# Reading a nanobody interface on a deaminase

The target is a CMP/dCMP-type deaminase domain-containing protein: MTRRDKANYYLDIAETVAERGTCLRRNFGAIIVKNDQIVSTGYVGAPRGRENCSDLGYCTREKLNIPRGQRYELCRSVHAEMNAIIHASRVDMLGATLYLVGREVSDGSYVQNASPCSMCARLIINAGISTVVVRDTRDAYRVYDVNEAWVEQDESLSGLSNY

The starting binder is a nanobody of 121 residues: QVQLVESGGGLVQAGGSLRLSCAASGFTFSESHMAWYRQAPGKEREWVAAIYKGGGRTRYADSVKGRFTISRDNAKNTVYLQMNSLKPEDTAVYYCNVIIFLPGGRLRQYWGQGTQVTVSA

Predicted structure:
């Protein structure tokens, strides 16, 4: 994959935003950029006015024994992508690029195979964001065309035979 | 009040060198990422180089890698762009940029007024 120095610059900024995350397991940071203007940022954290998991000292999903990858609606934190989208106007997001970085709290490593969850992907589609860039390493990232990756390939249909 | 003032632009022949400066004030310079962008006539503004808060980490656009060097002097609140082996394609207005991190994970982006660099063939 061809890496662009500009993309790594914005990913480094998103990584710095991620440092403000309050999850005890994984912290994500997101920024939304259009025409070289950062129009919004977001990091994982509890809704405004509630205590963060870092303030409580425990993860509620872990206390409820919820398996990883399941029941994300039971997490009390708002995802970085959601916070970035909420803080931007829709006009500024049309055709924009969202940059996303995740870090494991335990060892500081980058989250493997990070991508927006299915709830965030639907928000990204409706925000009109055209491109998502996700960091894999300090210098490597993946680029998603939102229409090709999430509109034309609808993952919500892939498991219908299992219900 | 955040202020960024670029200087050091001018006319230079191809193969020549220039050093741009950006004097910064109104924020904690040492805790901020600094970048240079440029805009040629009729083109979109493009990113050129960045230097991160700590000073040891730099990034460059492929078109300038090996020819341009970004640096910062935190004591003088100044970021520099040393431009060597200049080409006519480097002709542009060069803008200094800062990203300031605010409480709550928010950030603000500021631009200078720009300095003209013209590289003659």
């Amino acid at each position: 994959m061809t890496r662009r120095d500009k993309a790594n610059y914005y990913l480094d900024i998103a990584e710095t935003v991620a440092e403000r995350g309050t999850c005890l397991r994984r912290n994500f940071g997101a920024i939304i950029v259009k025409n070289d203007q950062i129009v919004s940022t977001g990091y994982v954290g509890a809704p405004r006015g509630r205590e963060n998991c870092s303030d409580l000292g425990y993860c509620t999903r872990e206390k409820l024994n919820i398996p990883r990858g399941q029941r994300y609606e039971l997490c009390r934190s708002v995802h970085a992508e959601m916070n970035a989208i909420i803080h931007a106007s829709r006009v500024d997001m049309l055709g924009a690029t969202l940059y996303l970085v995740g870090r494991e709290v335990s060892d500081g490593s980058y989250v493997q195979n990070a991508s927006p969850c299915s709830m965030c992907a639907r928000l990204i589609i409706n925000a009109g964001i055209s491109t998502v860039v996700v960091r894999d390493t300090r210098d490597a990232y993946r680029v998603y065309d939102v229409n090709e990756a999430w509109v034309e390939q609808d993952e919500s249909l892939s498991g219908l035979s299992n219900y | 009040q955040v202020q960024l003032v670029e200087s050091g632009g001018g006319l230079v022949q191809a193969g020549g060198s220039l050093r741009l400066s950006c004097a910064a004030s109104g924020f904690t310079f040492s805790e901020s990422h600094m970048a240079w962008y440029r805009q040629a006539p009729g083109k979109e503004r493009e990113w050129v180089a960045a230097i991160y808060k700590g000073g040891g980490r730099t990034r460059y656009a492929d078109s300038v890698k090996g020819r341009f060097t970004i640096s910062r002097d935190n004591a003088k609140n100044t970021v520099y762009l040393q431009m060597n082996s200049l080409k006519p394609e480097d002709t542009a207005v060069y803008y200094c940029n800062v990203i300031i991190f605010l409480p709550g994970g928010r950030l603000r982006q500021y631009w200078g007024q720009g300095t003209q660099v013209t590289v003659s063939a």

The site combines a target helix bearing Y9, D12, I13 and T16 with strands bearing I38, T41 and Y43. The nanobody's CDR2 loop meets target Y9 and D12, its CDR3 loop spans helix and strands, and its framework adds contacts alongside.

Numbering is sequential along each chain and follows no antibody scheme. Residues belong to the binder unless marked as the target's. All structures, and all gains, losses and ties in binding, are computed rather than measured. Each design is made from and compared with the incumbent, the best design so far.

## Around target D12 and I38

Q: Which way does binding move with R57->W/Q109->L?

A: Downward: predicted binding deteriorates. In the incumbent, R57 forms a salt bridge with target D12, and Q109 hydrogen-bonds to the backbone of target I38. Tryptophan has no charge and leucine has no polar group, so either swap could be responsible. The design has no reliable pose in which to check.

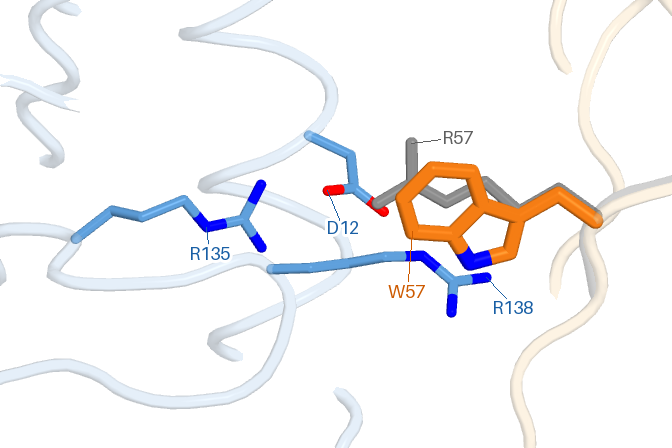
R57->W laid onto the incumbent's pose near target D12, R135 and R138, with the old side chain gray, the new one orange and target residues blue. Dashes in these pictures mark polar contacts in a single prediction; the description keeps to bonds found in a majority of the models.

Q: How does Y52->W/L102->Y fare against the incumbent?

A: It is predicted to fare better, and both swaps carry forward. In CDR2, Y52 lies against target Y9 and D12 and hydrogen-bonds to the latter, while W52 keeps only the packing against D12. Position 102 makes no lasting contact before or after. Framework D62 gains a contact with target T2, but the contacts do not clearly explain the improvement.

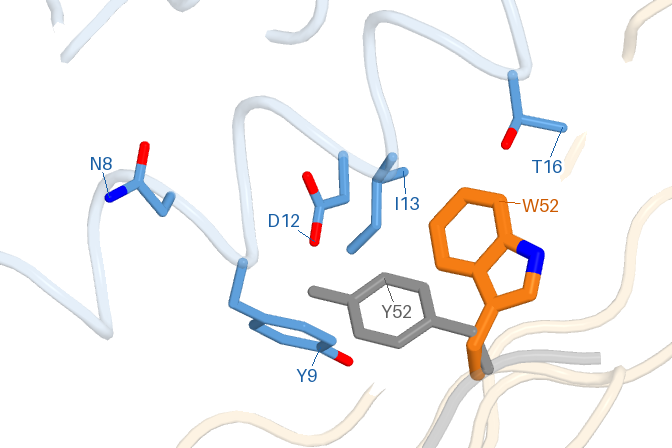
Y52->W beside target Y9, D12, I13 and T16.

Q: If I introduce G104->S/Q109->K, what happens to binding?

A: Predicted binding decreases sharply, and the nanobody cannot be placed with confidence. In the incumbent's CDR3, G104 only grazes target Y43, while Q109 rests on target Q37 and bonds to the target's I38 backbone. Serine may restrict a turn that glycine allows, and lysine cannot both donate and accept hydrogen bonds as glutamine does.

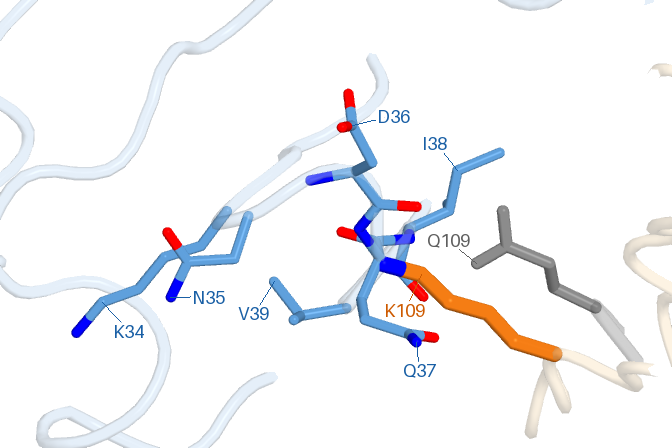
Q109->K laid onto the incumbent's pose near target D36, Q37 and I38.

Q: What's the verdict on R57->Y/Q109->Y?

A: Very unfavorable, with much weaker predicted binding and no dependable pose. Tyrosine can form hydrogen bonds, but it cannot replace the salt bridge from R57 to target D12. Its rigid ring may also fit poorly where Q109 reaches the target backbone.

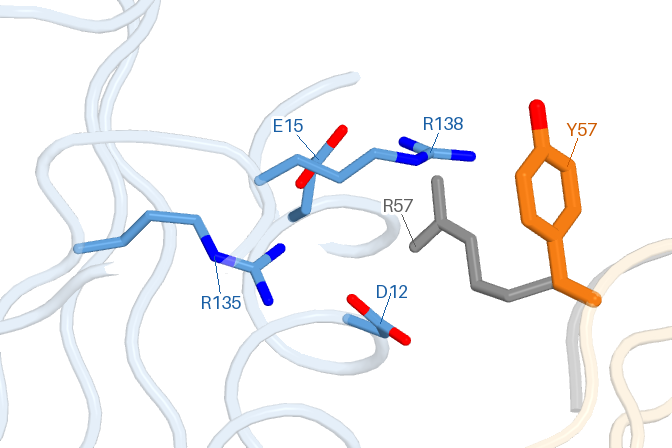
R57->Y overlaid on the incumbent's pose near target D12, E15, R135 and R138.

## The surface around target Y9

Q: In which direction does I99->P/G104->N take binding?

A: Steeply downward, by prediction, with the pose left uncertain. In CDR3, I99 nestles against target I13 and I38, a hydrophobic link between helix and strand. Proline offers less reach and removes a backbone hydrogen-bond donor, so it may disturb both packing and loop shape. Losing the flexible G104 near target Y43 could also contribute.

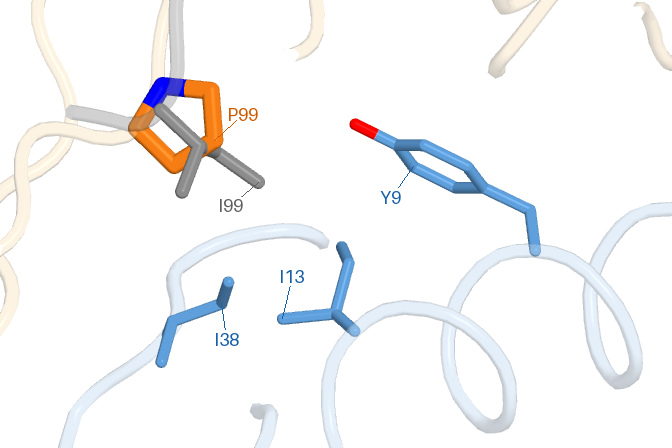
I99->P laid onto the incumbent's pose beside target Y9, I13 and I38.

Q: How does A35->M/R57->Y compare with the incumbent?

A: It fares far worse in the prediction, and no convincing pose emerges. A35, in CDR1, lightly brushes target Y9, where a long methionine may lack room. The design also gives up the charge that pairs R57 with target D12, so the two effects cannot be separated.

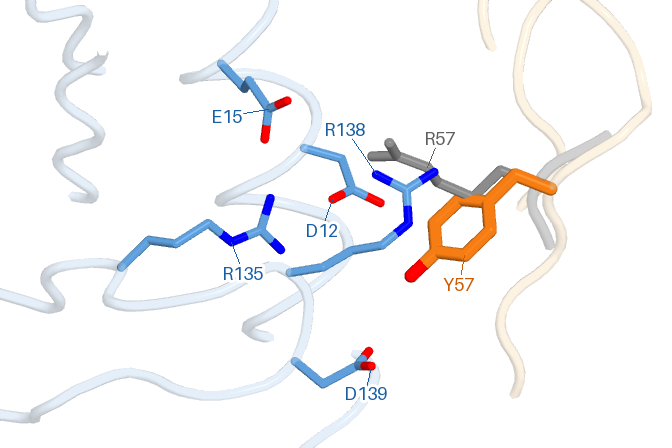
R57->Y overlaid on the incumbent's pose near target D12, R135, R138 and D139.

Q: Suppose I make R59->V/N97->W. What happens?

A: Computed binding drops a long way, and the new contacts cannot be trusted. In CDR2, R59 lies along target D5, N8 and Y9 and forms salt bridges with target D12 and D139. Valine has neither the length nor the charge for this. Tryptophan may also crowd target Y9, which CDR3's N97 just reaches.

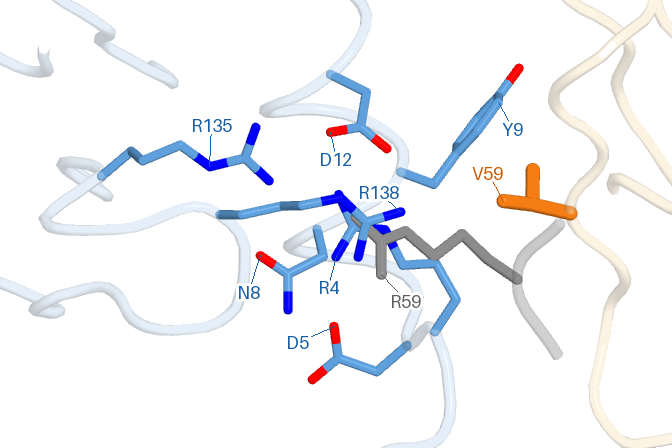
R59->V with target D5, N8, Y9 and D12.

Q: What's the verdict on A50->F/G105->E?

A: Strongly unfavorable: binding is expected to be much weaker, and the pose is unresolved. In CDR2, A50 already sits against target Y9, so a phenyl ring may not fit. In CDR3, glutamate adds bulk and charge where G105 skims target T41 and Y43, another possible cost.

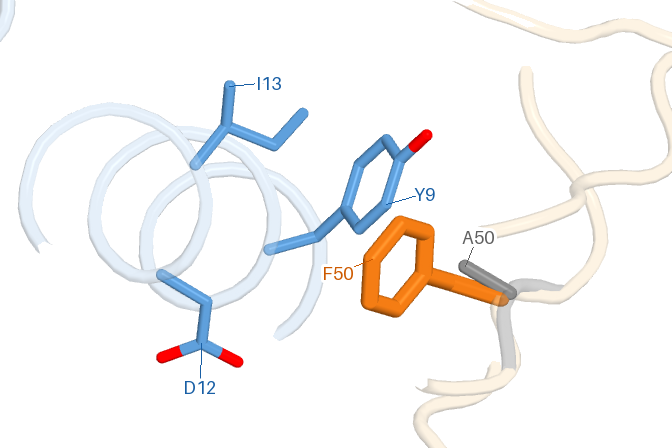
A50->F laid onto the incumbent's pose beside target Y9, D12 and I13.

## The loops along the target helix

Q: Which way does K53->P/G55->P shift binding?

A: Upward: predicted binding improves greatly, and this design becomes the incumbent. Neither CDR2 position holds a steady target contact, before or after. Elsewhere, framework R45 gains a backbone hydrogen bond with target K6 and a salt bridge with target D36, W52 settles against target Y9, and R57 no longer sits near the like-charged target R135. Some packing by R57 and R59 is lost. Proline restricts the backbone, so the pair may hold CDR2 in a shape that seats the nanobody better.

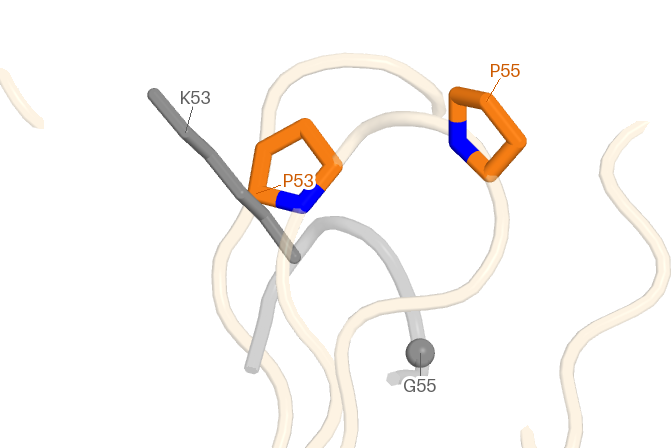
K53->P/G55->P, with no target residue close enough to draw.

Q: How does H33->I/M34->L fare?

A: It fares better in the prediction, and both CDR1 swaps join the incumbent. H33 scarcely reaches target T16, whereas I33 packs against target I13, a plausible hydrophobic match. W52 gains a hydrogen bond to target T16, R57 gains a salt bridge with target E19, and R59 loses a bond to the target's R138 backbone. Position 34 has no steady contact in either form, but may help indirectly.

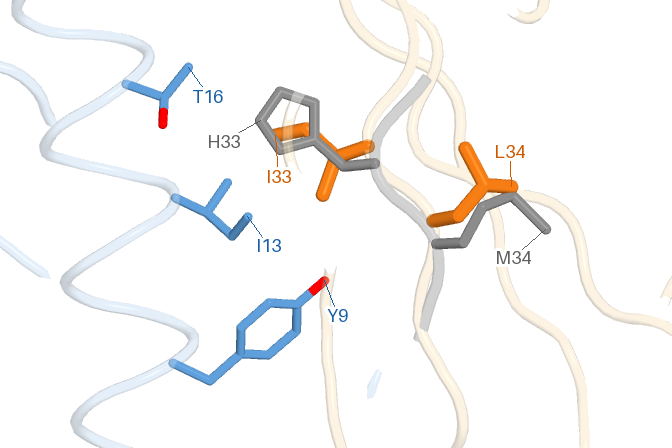
H33->I/M34->L beside target Y9, I13 and T16.

Q: What happens to binding if I introduce I33->P/G105->P?

A: Predicted binding stays about where it is, so the incumbent remains. P33 gives up the packing against target I13 and only brushes target Y9. In CDR3, P105 preserves glycine's backbone hydrogen bond to target T41 and adds contact with target H87. The effects may cancel, or both may be small.

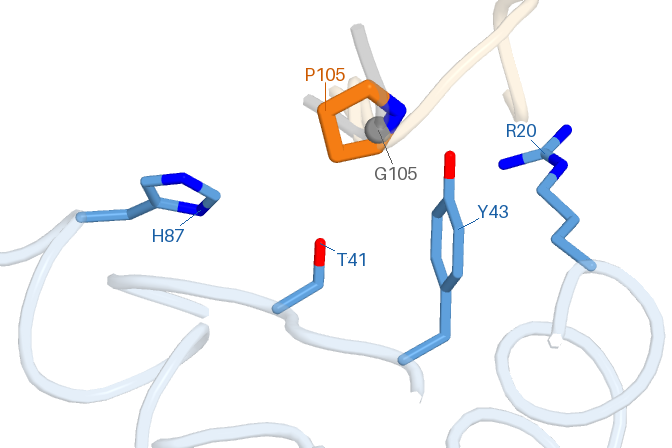
G105->P among target R20, T41, Y43 and H87.

Q: What's the verdict on W52->R/R59->S?

A: Unfavorable, with far weaker predicted binding. R52 forms a salt bridge with target D12 but loses tryptophan's contacts with target Y9 and T16. S59 gives up arginine's bridge to target D12 and touches target R4 instead. The pose shifts, and framework E44 and R45 lose contacts. Supplying the positive charge from another position apparently cannot make up for these losses.

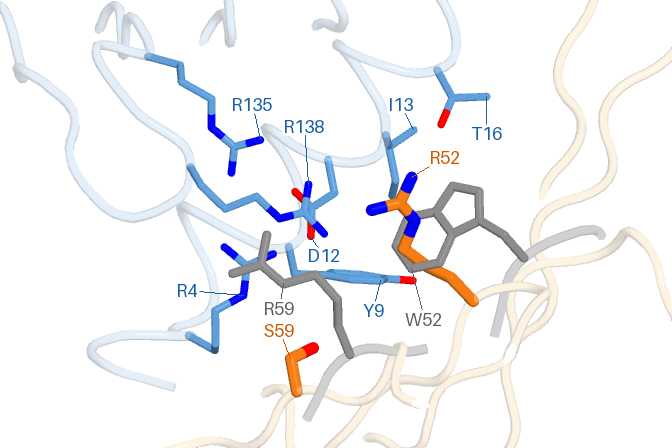
W52->R/R59->S with target R4, Y9, D12, T16 and R138.

## Across the target's helix and strands

Q: In which direction does binding go with W52->F/Q109->V?

A: Downward: modelled binding weakens. F52 still lies against target Y9 and D12 and adds target I13, but cannot hydrogen-bond to target T16. V109 hardly reaches target I38 and loses glutamine's bonds to the backbone of target D36 and I38. Framework contacts change too. The result fits the earlier losses on replacing Q109, though it does not isolate that swap.

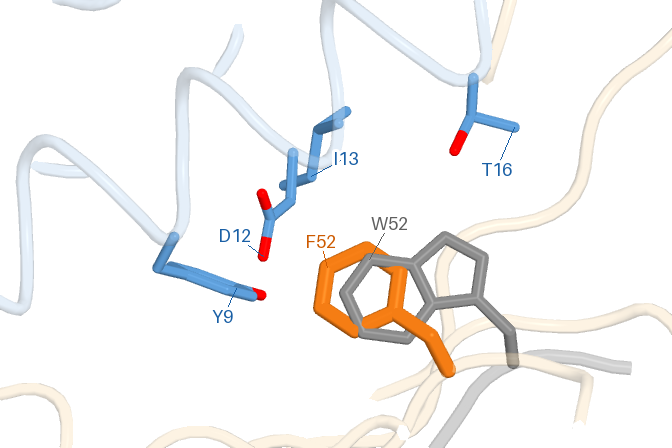
W52->F beside target Y9, D12, I13 and T16.

Q: How does L107->Y/Q109->F fare against the incumbent?

A: It is predicted to fare far worse, with no credible pose. L107 fits against target I38 and T41, next to where Q109 bonds to the target backbone. Two aromatic rings may overfill this stretch, and phenylalanine's side chain cannot form those hydrogen bonds.

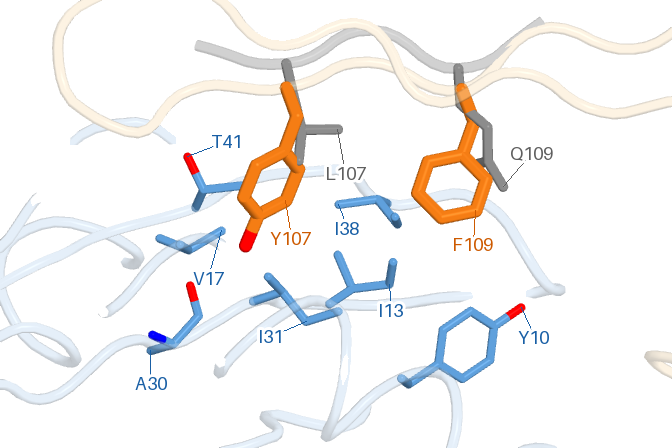
L107->Y/Q109->F laid onto the incumbent's pose near target Y10, I13, I38 and T41.

Q: Suppose I make F101->Y/G105->D. What happens to binding?

A: Computed binding roughly stays put, and neither swap is kept. F101 rests on target T16, while Y101 only skims target T16 and V17. D105 trades the backbone bond to target T41 for a salt bridge with target R20, plus packing and a hydrogen bond with target Y43. Looser packing at 101, or the cost of taking water off a charge, may offset these new contacts.

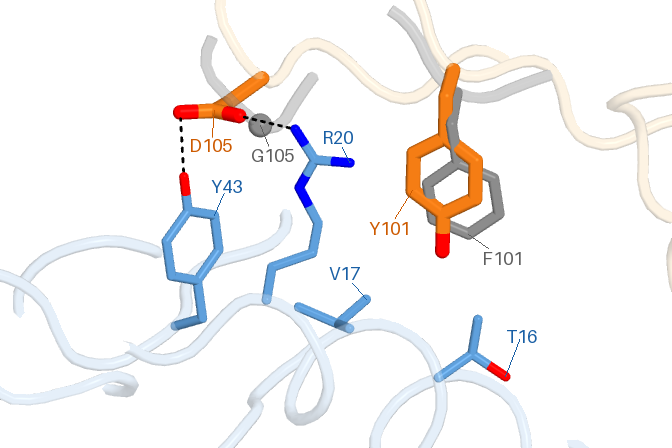
F101->Y/G105->D with target T16, V17, R20 and Y43.

Q: What's the verdict on W52->M/I99->L?

A: Neutral. Predicted binding is essentially unchanged, and the incumbent stands. L99 packs against target I13 and I38 as isoleucine does. M52 keeps contact with target D12 but loses target Y9 and T16, while I33 picks up target Y9 and R57 pairs with target E15. Some framework contacts disappear. Tryptophan's ring and hydrogen bond seem dispensable in this setting.

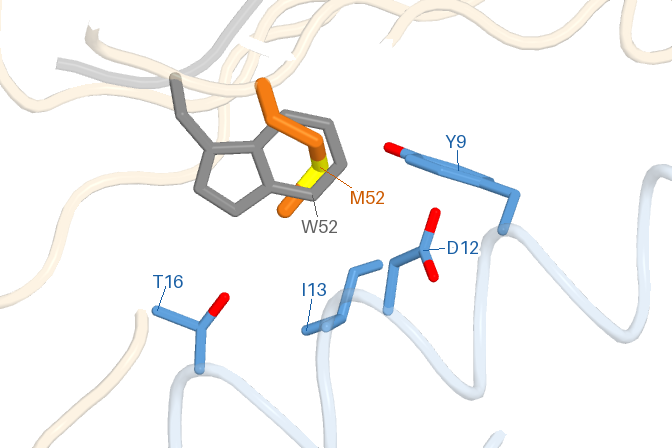
W52->M beside target Y9, D12, I13 and T16.

Q: Which way does binding move with A35->I/G105->W?

A: Downward: predicted binding deteriorates greatly. I35 presses on target Y9, which alanine only brushes. W105 loses the backbone bond to target T41 but lies against target R20 and Y43, hydrogen-bonding to the latter. These local contacts do not explain so large a drop. The added bulk may unsettle the framework, which gains some contacts but loses others with target T2, R3 and D5.

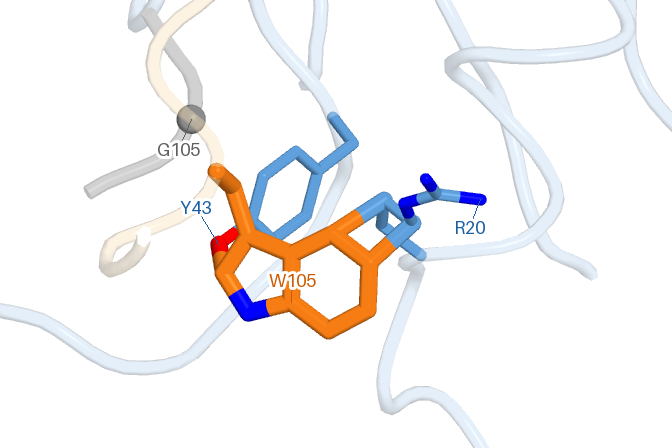
G105->W beside target R20 and Y43.

## The interface as a whole

The best design overall carries Y52->W/L102->Y, K53->P/G55->P and H33->I/M34->L, and is predicted to bind far better than the start, with a confidently modelled interface.

Its sequence is: QVQLVESGGGLVQAGGSLRLSCAASGFTFSESILAWYRQAPGKEREWVAAIWPGPGRTRYADSVKGRFTISRDNAKNTVYLQMNSLKPEDTAVYYCNVIIFYPGGRLRQYWGQGTQVTVSA

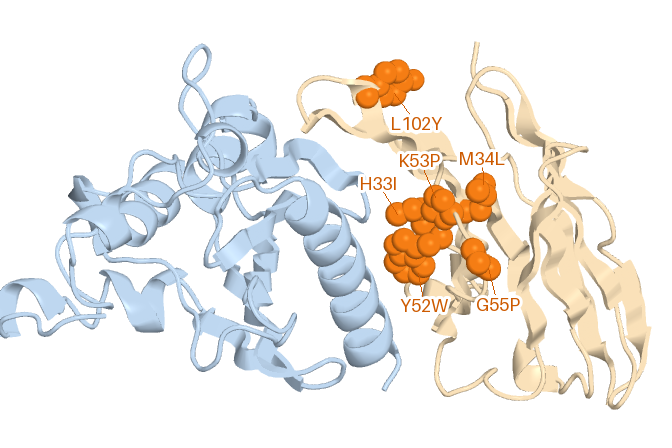
The final complex, with the target pale blue, the binder pale orange and side chains that differ from the start as orange spheres.

Because the swaps come in pairs, preferences at single positions are inferences. The predictions favor hydrophobic side chains over target Y9, I13, T16 and I38, supplied by I33, W47, A50, W52, I99, F101 and L107. There is some latitude, since methionine at 52 with leucine at 99 does about as well.

Around that patch, they favor glutamine at 109 for the backbone of target D36 and I38, and arginines at 57 and 59 for target E19 and D12. The framework contributes too, with Y37 bonding to target Y10, and E44 and R45 pairing with target R3 and D36. Prolines at 53 and 55 together bring the largest predicted gain, probably through loop shape.

The predictions disfavor every design that replaces Q109, R57, R59 or G104, enlarges A35 or A50 beside target Y9, or puts proline at 99 or tyrosine at 107. Position 105 is less clear, as proline and aspartate appear in ties, but glutamate and tryptophan in large losses. Overall, this target appears to want a snug hydrophobic center, well-placed polar partners around it and a CDR2 that holds its shape.